Interviewer: What surface of the target does this nanobody cover?

Designer: The target is a bacteriocin-protection protein from Bacillales, and the surface is mostly loop: the N-terminal stretch and a second loop nearby, with a little helix and strand alongside. The structures are computed, and every effect on binding is a prediction drawn from them, not a measurement.

Interviewer: The target sequence is: MVKKSSDLPVMSFADPLSFESWLDDNYTLPGIRLQIAKKNSGVVTISYNEALDVALCYGWVDSQKEALDEKTWLQRFTPRGAKSIWSKVNKDKTEQLITTERMKTPGYQAIEVAKKNGNWDKAYESQSIASLPEDFAIELELP

The starting nanobody is: QVQLQESGGGLVQPGGSLRLSCAASGTTIKNLIMGWYRQAPGKERELVASITAPLYTSYAESVEGRFTISRDNVKNTLYLQMNSLKPEDTAMYYCRDNSYKSWGQGTQVTVSS

Predicted starting complex, target first:
């Protein structure tokens, strides 16, 4: 790598199936920094949204992003920790991935951990509190 | 760990062409950031070309338009096609896996009339 060294490897994938195939054998590793093409760069990589869907299937999640070069950037993806917090967005994506039969065993295990520690229900409860006087507090994304 | 073995170097006249090969084992290279480097006598090792999936490539200014990096995912092999060779391209050429930081042993390219 031309930029300074990091503890997570930089990897690139053409599409979701390539990333899935790699994760089938590698989901127990500590993570990667995934190279993603900028819009209109002319470079073809897996998109951020595609990568997130795949990562969730294997119990991984996105975190920091980094600049790389004029045409691409890096998104860190790592396994969820035991006390990982679940956003409403990622919970909804996970439920869709279960419905479409894409969820893998490590993804189910991450959900089970979140159910046991309350983080799954806490995210779901936030969605189900749409009856607050400010019924649209979710659109404001207030803490 | 990735193991890398370069081949295809040799002696060639100015203006000639060579294709370097880098056979990889120990992992599939198709999703790794791979590169070719060279080291001329008395100089530091420098990046010549790099490639990522899906074939996003970059080149040192001195070789742009003359060299092409590519990979064959079936053979798990990285290539460097070198055209319009100049005496200043004379160097030991190394294949590198920049994802896991493994080096090959190198192959010598000598451009001389």
């Amino acid at each position: 790598m031309v930029k300074k060294s990091s503890d997570l490897p930089v990897m690139s994938f053409a599409d979701p199936l390539s990333f899935e195939s790699w994760l089938d054998d590698n989901y127990t590793l500590p993570g990667i920094r995934l190279q993603i093409a900028k819009k209109n760069s002319g470079v073809v990589t897996i998109s951020y949204n595609e990568a997130l869907d795949v990562a969730l299937c294997y119990g991984w999640v996105d975190s920091q992003k980094e600049a790389l070069d004029e045409k691409t950037w890096l998104q860190r993806f790592t396994p969820r920790g035991a006390k990982s917090i679940w956003s409403k967005v990622n919970k909804d994506k996970t439920e869709q991935l279960i419905t479409t039969e894409r969820m893998k065993t490590p993804g189910y295990q991450a959900i089970e951990v979140a159910k046991k520690n309350g983080n799954w229900d806490k995210a779901y409860e936030s969605q189900s509190i749409a009856s607050l006087p400010e019924d649209f507090a979710i659109e404001l994304e207030l803490p | 760990q990735v193991q890398l073995q370069e081949s295809g170097g040799g002696l060639v006249q100015p203006g000639g062409s060579l294709r370097l090969s880098c056979a990889a084992s120990g992992t599939t290279i198709k999703n790794l950031i791979m590169g070719w480097y060279r080291q001329a006598p008395g100089k530091e090792r420098e990046l010549v070309a790099s490639i990522t999936a899906p074939l996003y490539t970059s080149y040192a200014e001195s070789v742009e338009g003359r060299f092409t990096i590519s990979r064959d995912n079936v053979k798990n092999t990285l290539y460097l096609q070198m055209n319009s060779l100049k005496p200043e391209d004379t160097a030991m050429y190394y294949c590198r896996d920049n994802s896991y930081k493994s080096w090959g042993q190198g192959t010598q390219v000598t451009v001389s009339s």

Each mutant is built on the current lead and compared with it. What happens with Y56T in the binder's CDR2 together with Y100W in CDR3?

Designer: The pair is computed to be unfavorable. One mutation trades an aromatic ring for a small hydroxyl side chain, and the other enlarges a ring. Neither the starting design nor the mutant has a reliable placement on the target, so contacts cannot explain the result. The starting design remains the current lead.

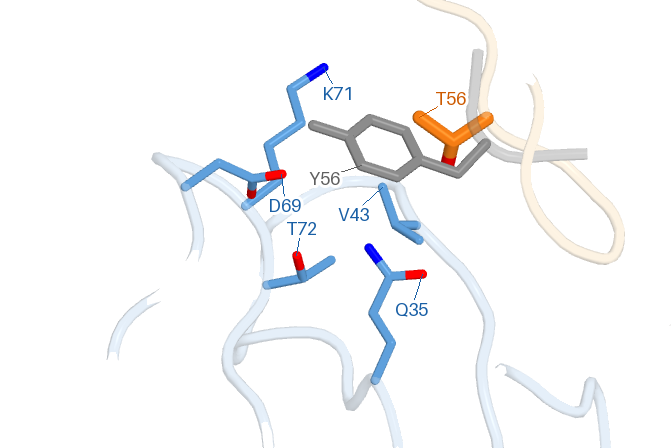
Y56T is shown near target Gln35, Val43 and Asp69, with the old side chain gray, the new one orange and target residues blue. In every panel, a dashed line is a polar contact in that particular model; a bond that most other predictions lack is treated as absent in the text.

Interviewer: What about P54G in CDR2?

Designer: It is disfavored by the calculation and is not kept. Glycine frees a backbone that proline restrains, but the binder's position is uncertain both before and after, so there is no contact to point to.

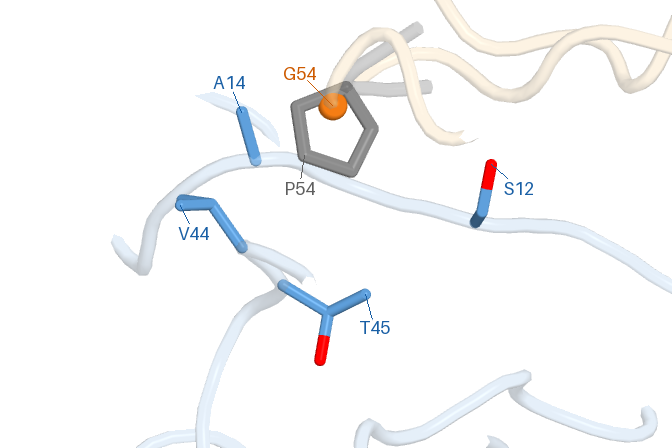
P54G is shown with target Ser12, Ala14, Val44 and Thr45.

Interviewer: And N31H, in CDR1?

Designer: That is computed to be strongly favorable, and it becomes the current lead. The binder now takes up a definite position. Its His31 pairs backbone to backbone with target Ser12, also hydrogen bonds to that residue's backbone through its side chain, and rests against target Phe13. Histidine keeps asparagine's ability to hydrogen bond while adding a flat ring, which plausibly suits exposed backbone beside an aromatic residue.

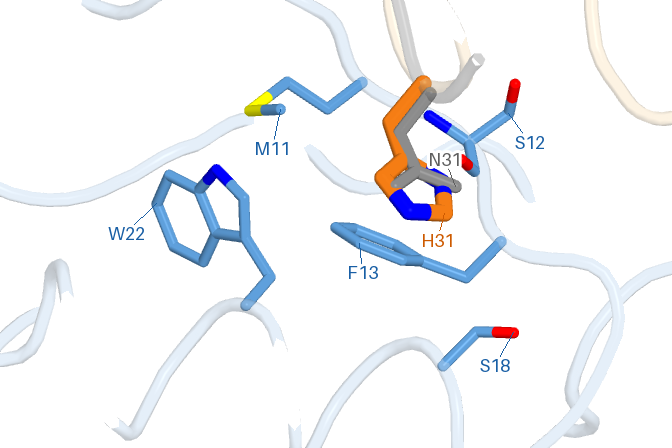
N31H is shown with target Met11, Ser12, Phe13 and Trp22.

Interviewer: With His31 in place, how does P54G do?

Designer: The calculation strongly disfavors it, so proline stays. Binder Pro54 lies against target Val44, and with glycine the whole binder loses its defined placement. In this sequence, the loop may depend on proline's contact, its stiffness, or both.

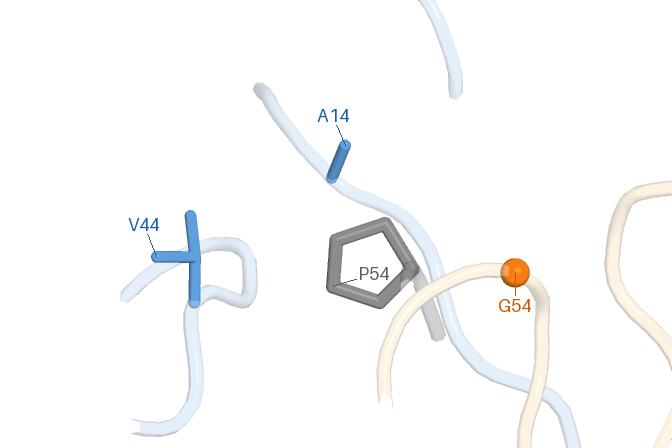
P54G is shown near target Ala14 and Val44, with the mutant laid onto the earlier design's pose.

Interviewer: What does Y56S do in CDR2?

Designer: It is computed to be favorable and is carried forward. Binder Tyr56 lies against target Val43, Asp69, Lys71 and Thr72 and hydrogen bonds to Asp69, whereas serine only grazes Val43. The binder also shifts, bringing its Pro54 against target Ser12 and Phe13. Binder Thr52 now bonds to target Gln35 through its backbone instead of its side chain, and binder Ala53 loses its backbone bond to target Ser12. My inference is that the bulky ring holds the binder in a less suitable position, despite its many contacts.

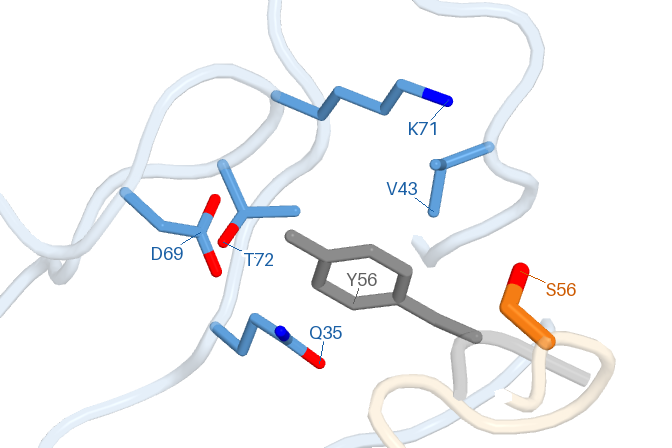
Y56S is shown with target Val43, Asp69, Lys71 and Thr72.

Interviewer: How about L32F in CDR1?

Designer: This mutant is disfavored by the calculation, and the current lead keeps leucine. Both side chains sit against target Met11, and either is a reasonable hydrophobic partner for methionine. The contacts do not explain the difference.

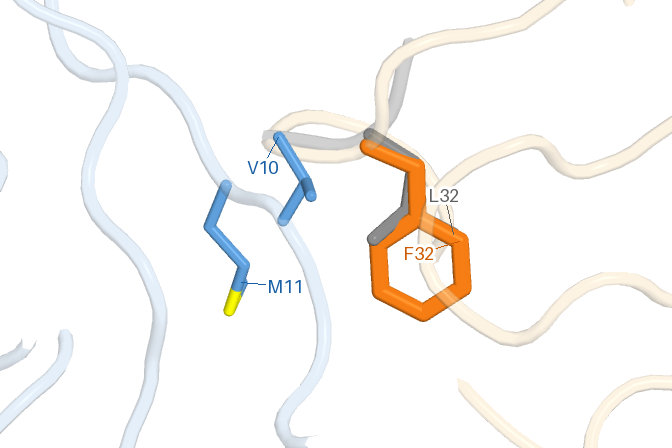
L32F is shown with target Val10 and Met11.

Interviewer: What if T52N and P54G come together in CDR2?

Designer: Together they are favored by the calculation, and both enter the current lead. Where binder Thr52 offers a backbone bond to target Gln35, Asn52 hydrogen bonds to both Gln35 and the backbone of target Val44. Its amide can donate and accept, which suits such a bridge. Binder Pro54 lies against target Ser12, Phe13 and Ala14, while Gly54 just brushes Ser12, Ala14 and Val44.

Nearby, binder Ile33 meets target Gln35, and binder Ala53 settles against target Ser12 and regains its backbone bond there. In exchange, binder His31 loses its side-chain bond to the Ser12 backbone, and binder Leu55 leaves target Val44. Glycine is disfavored in the earlier sequences, so its flexibility may be acceptable only alongside Asn52 or Ser56. Neither mutation can be credited alone.

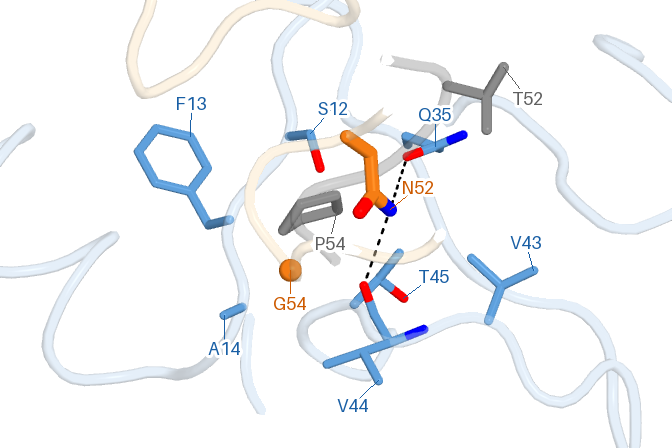
T52N and P54G are shown with target Ser12, Phe13, Ala14, Gln35 and Val44.

Interviewer: What comes of S56G?

Designer: It is computed to be strongly unfavorable, so serine is retained. In the current lead, binder Ser56 rests on target Val43 and hydrogen bonds to the backbone of target Val44. Glycine makes no lasting contact, and binder Asn52 loses its own bond to Val44 too. The small hydroxyl side chain seems both to hold this target loop and to help position its neighbor.

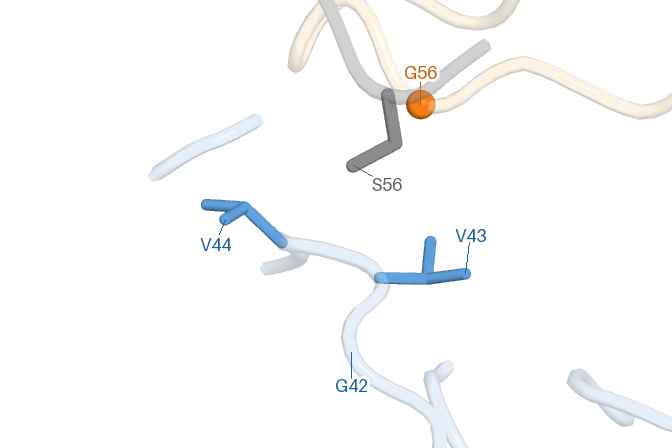
S56G is shown with target Gly42, Val43 and Val44.

Interviewer: And L32F in CDR1 combined with K101G in CDR3?

Designer: The combination is computed to be favorable and becomes the current lead. Binder Leu32 by now only skims target Val10 and Met11, while Phe32 makes fuller contact with Met11. Binder position 101 has no consistent contact as either lysine or glycine. The ring may fill space that opens after the CDR2 changes, or glycine may alter the shape of CDR3. Since L32F alone is disfavored in the earlier sequence, the gain cannot be assigned to it.

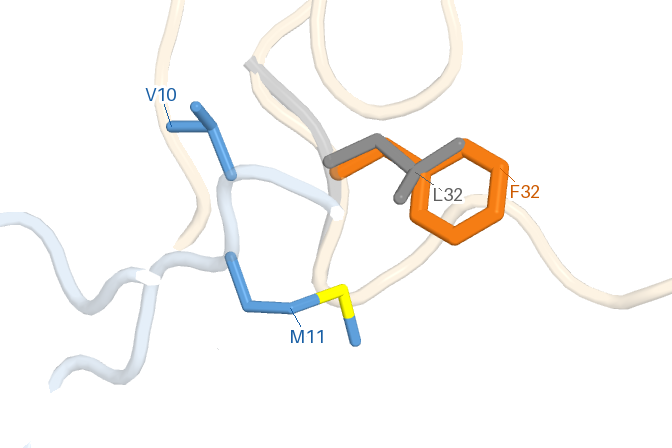
L32F is shown beside target Val10 and Met11.

Interviewer: How do R96P and Y100L fare in CDR3?

Designer: They are strongly disfavored by the calculation, and neither is kept. Binder Arg96 lightly touches target Val2 and Lys4, and proline loses that contact. Binder Tyr100 lies against target Pro9, whereas leucine only grazes Lys4. Binder Ser99 also loses its hydrogen bonds to the backbone of target Val10. Aromatic rings often stack well on proline, and a new proline can distort a backbone, so either mutation could be responsible.

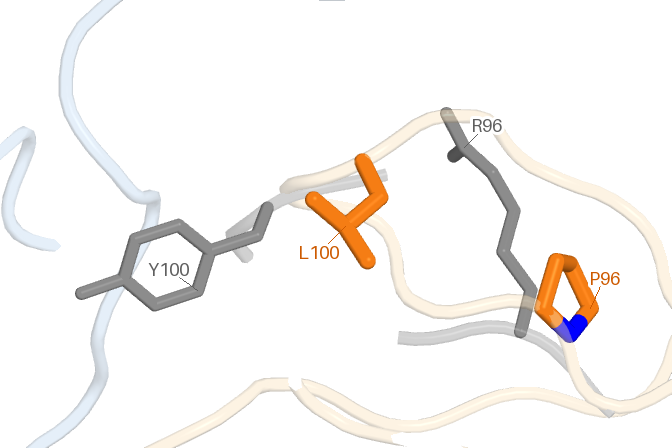
R96P and Y100L are shown with the old binder laid onto the new pose and no target residue close enough to be drawn.

Interviewer: What about S56N in CDR2?

Designer: The calculation strongly disfavors it, leaving the current lead unchanged. Like serine, binder Asn56 contacts target Val43 and bonds to the Val44 backbone, and it also presses against Val44. However, binder Asn52 loses its bond to that backbone. The longer side chain may compete with Asn52 or displace it, so a residue can look well placed while disturbing a neighbor.

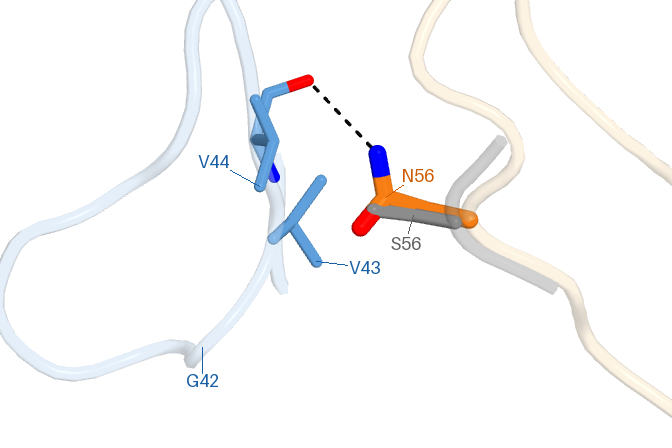
S56N is shown with target Gly42, Val43 and Val44.

Interviewer: What is the result for G54W?

Designer: It is computed to be strongly unfavorable and is dropped. Binder Gly54 sits just within reach of target Ser12, Ala14 and Val44, and with tryptophan the binder has no dependable placement. The large ring may not fit, or the loop may need a backbone shape that tryptophan adopts poorly.

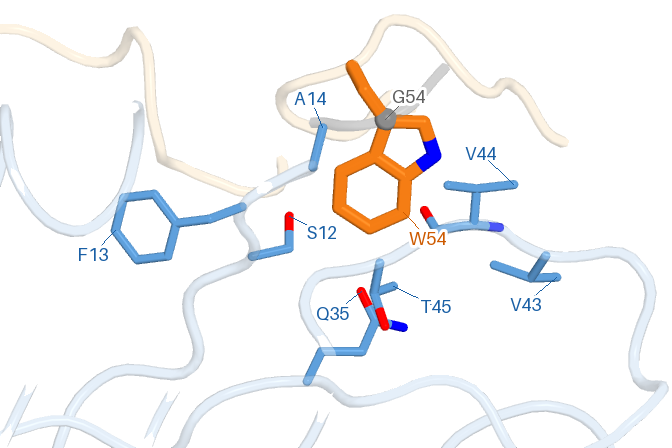
G54W is shown with target Ser12, Phe13, Ala14 and Val44.

Interviewer: And S99R in CDR3?

Designer: That mutation is strongly disfavored by the calculation, so Ser99 stays. The binder's serine uses both its backbone and its hydroxyl to bond with the backbone of target Val10. Arginine gives up those bonds and lies against target Pro9. A short polar side chain probably lets the backbones approach closely, and arginine's new contact seems a poor substitute.

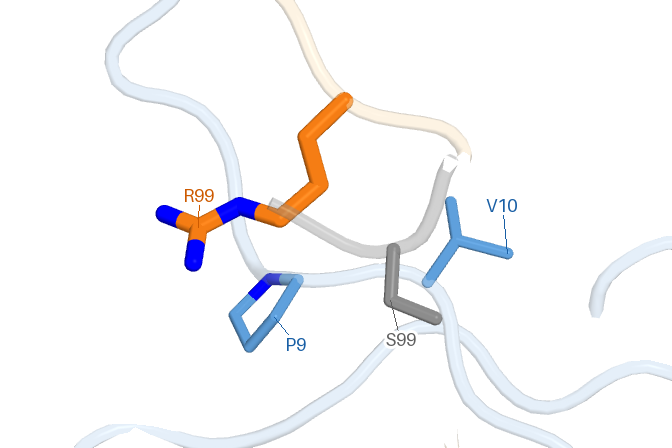
S99R is shown near target Pro9 and Val10, with the old binder laid onto the new pose.

Interviewer: What happens with A53Y and S56Y in CDR2?

Designer: The pair is computed to be strongly unfavorable and is not carried forward. Binder Tyr53 keeps alanine's backbone bond and contact with target Ser12 and extends to Phe13 and Ala14. Binder Tyr56 still touches target Val43, reaches Asp69, Lys71 and Thr72, and bonds to Asp69 instead of the Val44 backbone. Binder His31 regains its side-chain bond to the target Ser12 backbone, while binder Asn52 gains contact with Ser12 but loses its bond to Val44. The added contacts apparently do not make up for releasing the Val44 backbone, though the two mutations cannot be judged separately.

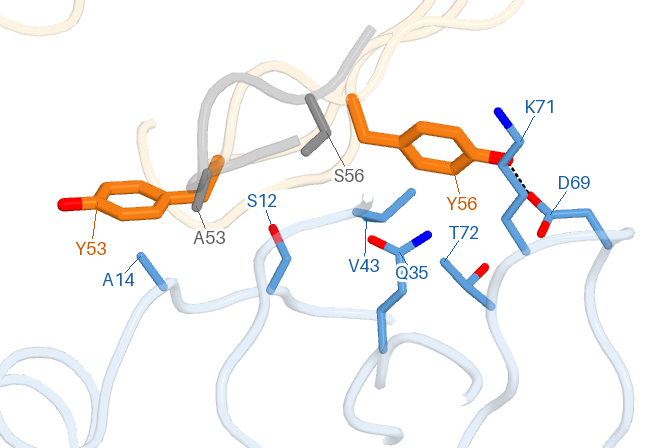
A53Y and S56Y are shown with target Ser12, Ala14, Val43, Asp69, Lys71 and Thr72.

Interviewer: How does G54Y do?

Designer: It is strongly disfavored by the calculation, and glycine is kept. The light contacts of binder Gly54 with target Ser12, Ala14 and Val44 give way to an uncertain placement of the whole binder. As with tryptophan, this suggests that the turn cannot accommodate a large aromatic side chain.

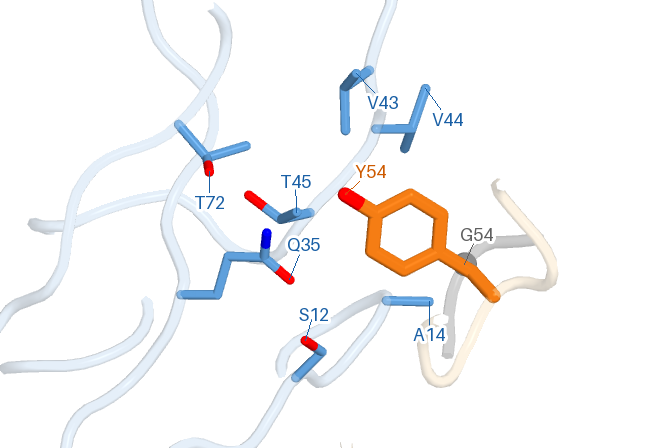
G54Y is shown with target Ser12, Ala14, Gln35 and Val44.

Interviewer: Which design comes out best overall?

Designer: The one carrying N31H, L32F, T52N, P54G, Y56S and K101G. The calculation strongly favors it over the start, and its interface is predicted with confidence.

Its sequence is: QVQLQESGGGLVQPGGSLRLSCAASGTTIKHFIMGWYRQAPGKERELVASINAGLSTSYAESVEGRFTISRDNVKNTLYLQMNSLKPEDTAMYYCRDNSYGSWGQGTQVTVSS

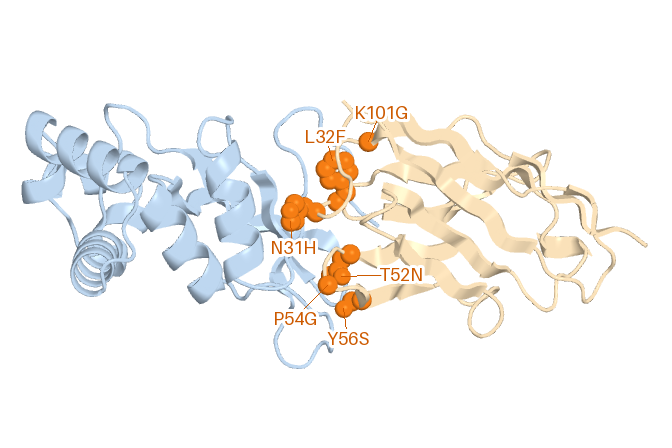
The whole final complex is shown with the target pale blue, the binder pale orange and the side chains that differ from the start as orange spheres.

Interviewer: So what does this target want from a binder?

Designer: The predictions favor hydrogen bonds to the target's loop backbone at Val10, Ser12 and Val44, with hydrophobic contact around them. In CDR1, the clearest preference is for histidine at binder position 31, pairing with target Ser12 and lying against Met11, Phe13 and Trp22. Beside it, hydrophobic Phe32 covers target Met11, though its advantage over leucine is unsettled, and Ile33 meets target Val10 and Gln35.

In CDR2, they favor compact residues: an amide at 52 to bridge target Gln35 and Val44, alanine at 53 against target Ser12, and serine at 56 to share the Val44 backbone. Glycine at 54 appears in a favored mutant only with Asn52 and Ser56 present. In CDR3, they favor keeping Ser99 on the backbone of target Val10, flanked by Asn98 against target Val2 and the Tyr100 ring against target Pro9.

The predictions argue against large aromatics at binder position 54, glycine or a larger side chain in place of Ser56, arginine at 99, and the pairing of R96P with Y100L. They do not favor extra contact that comes at the cost of the bonds to target Val10 or Val44.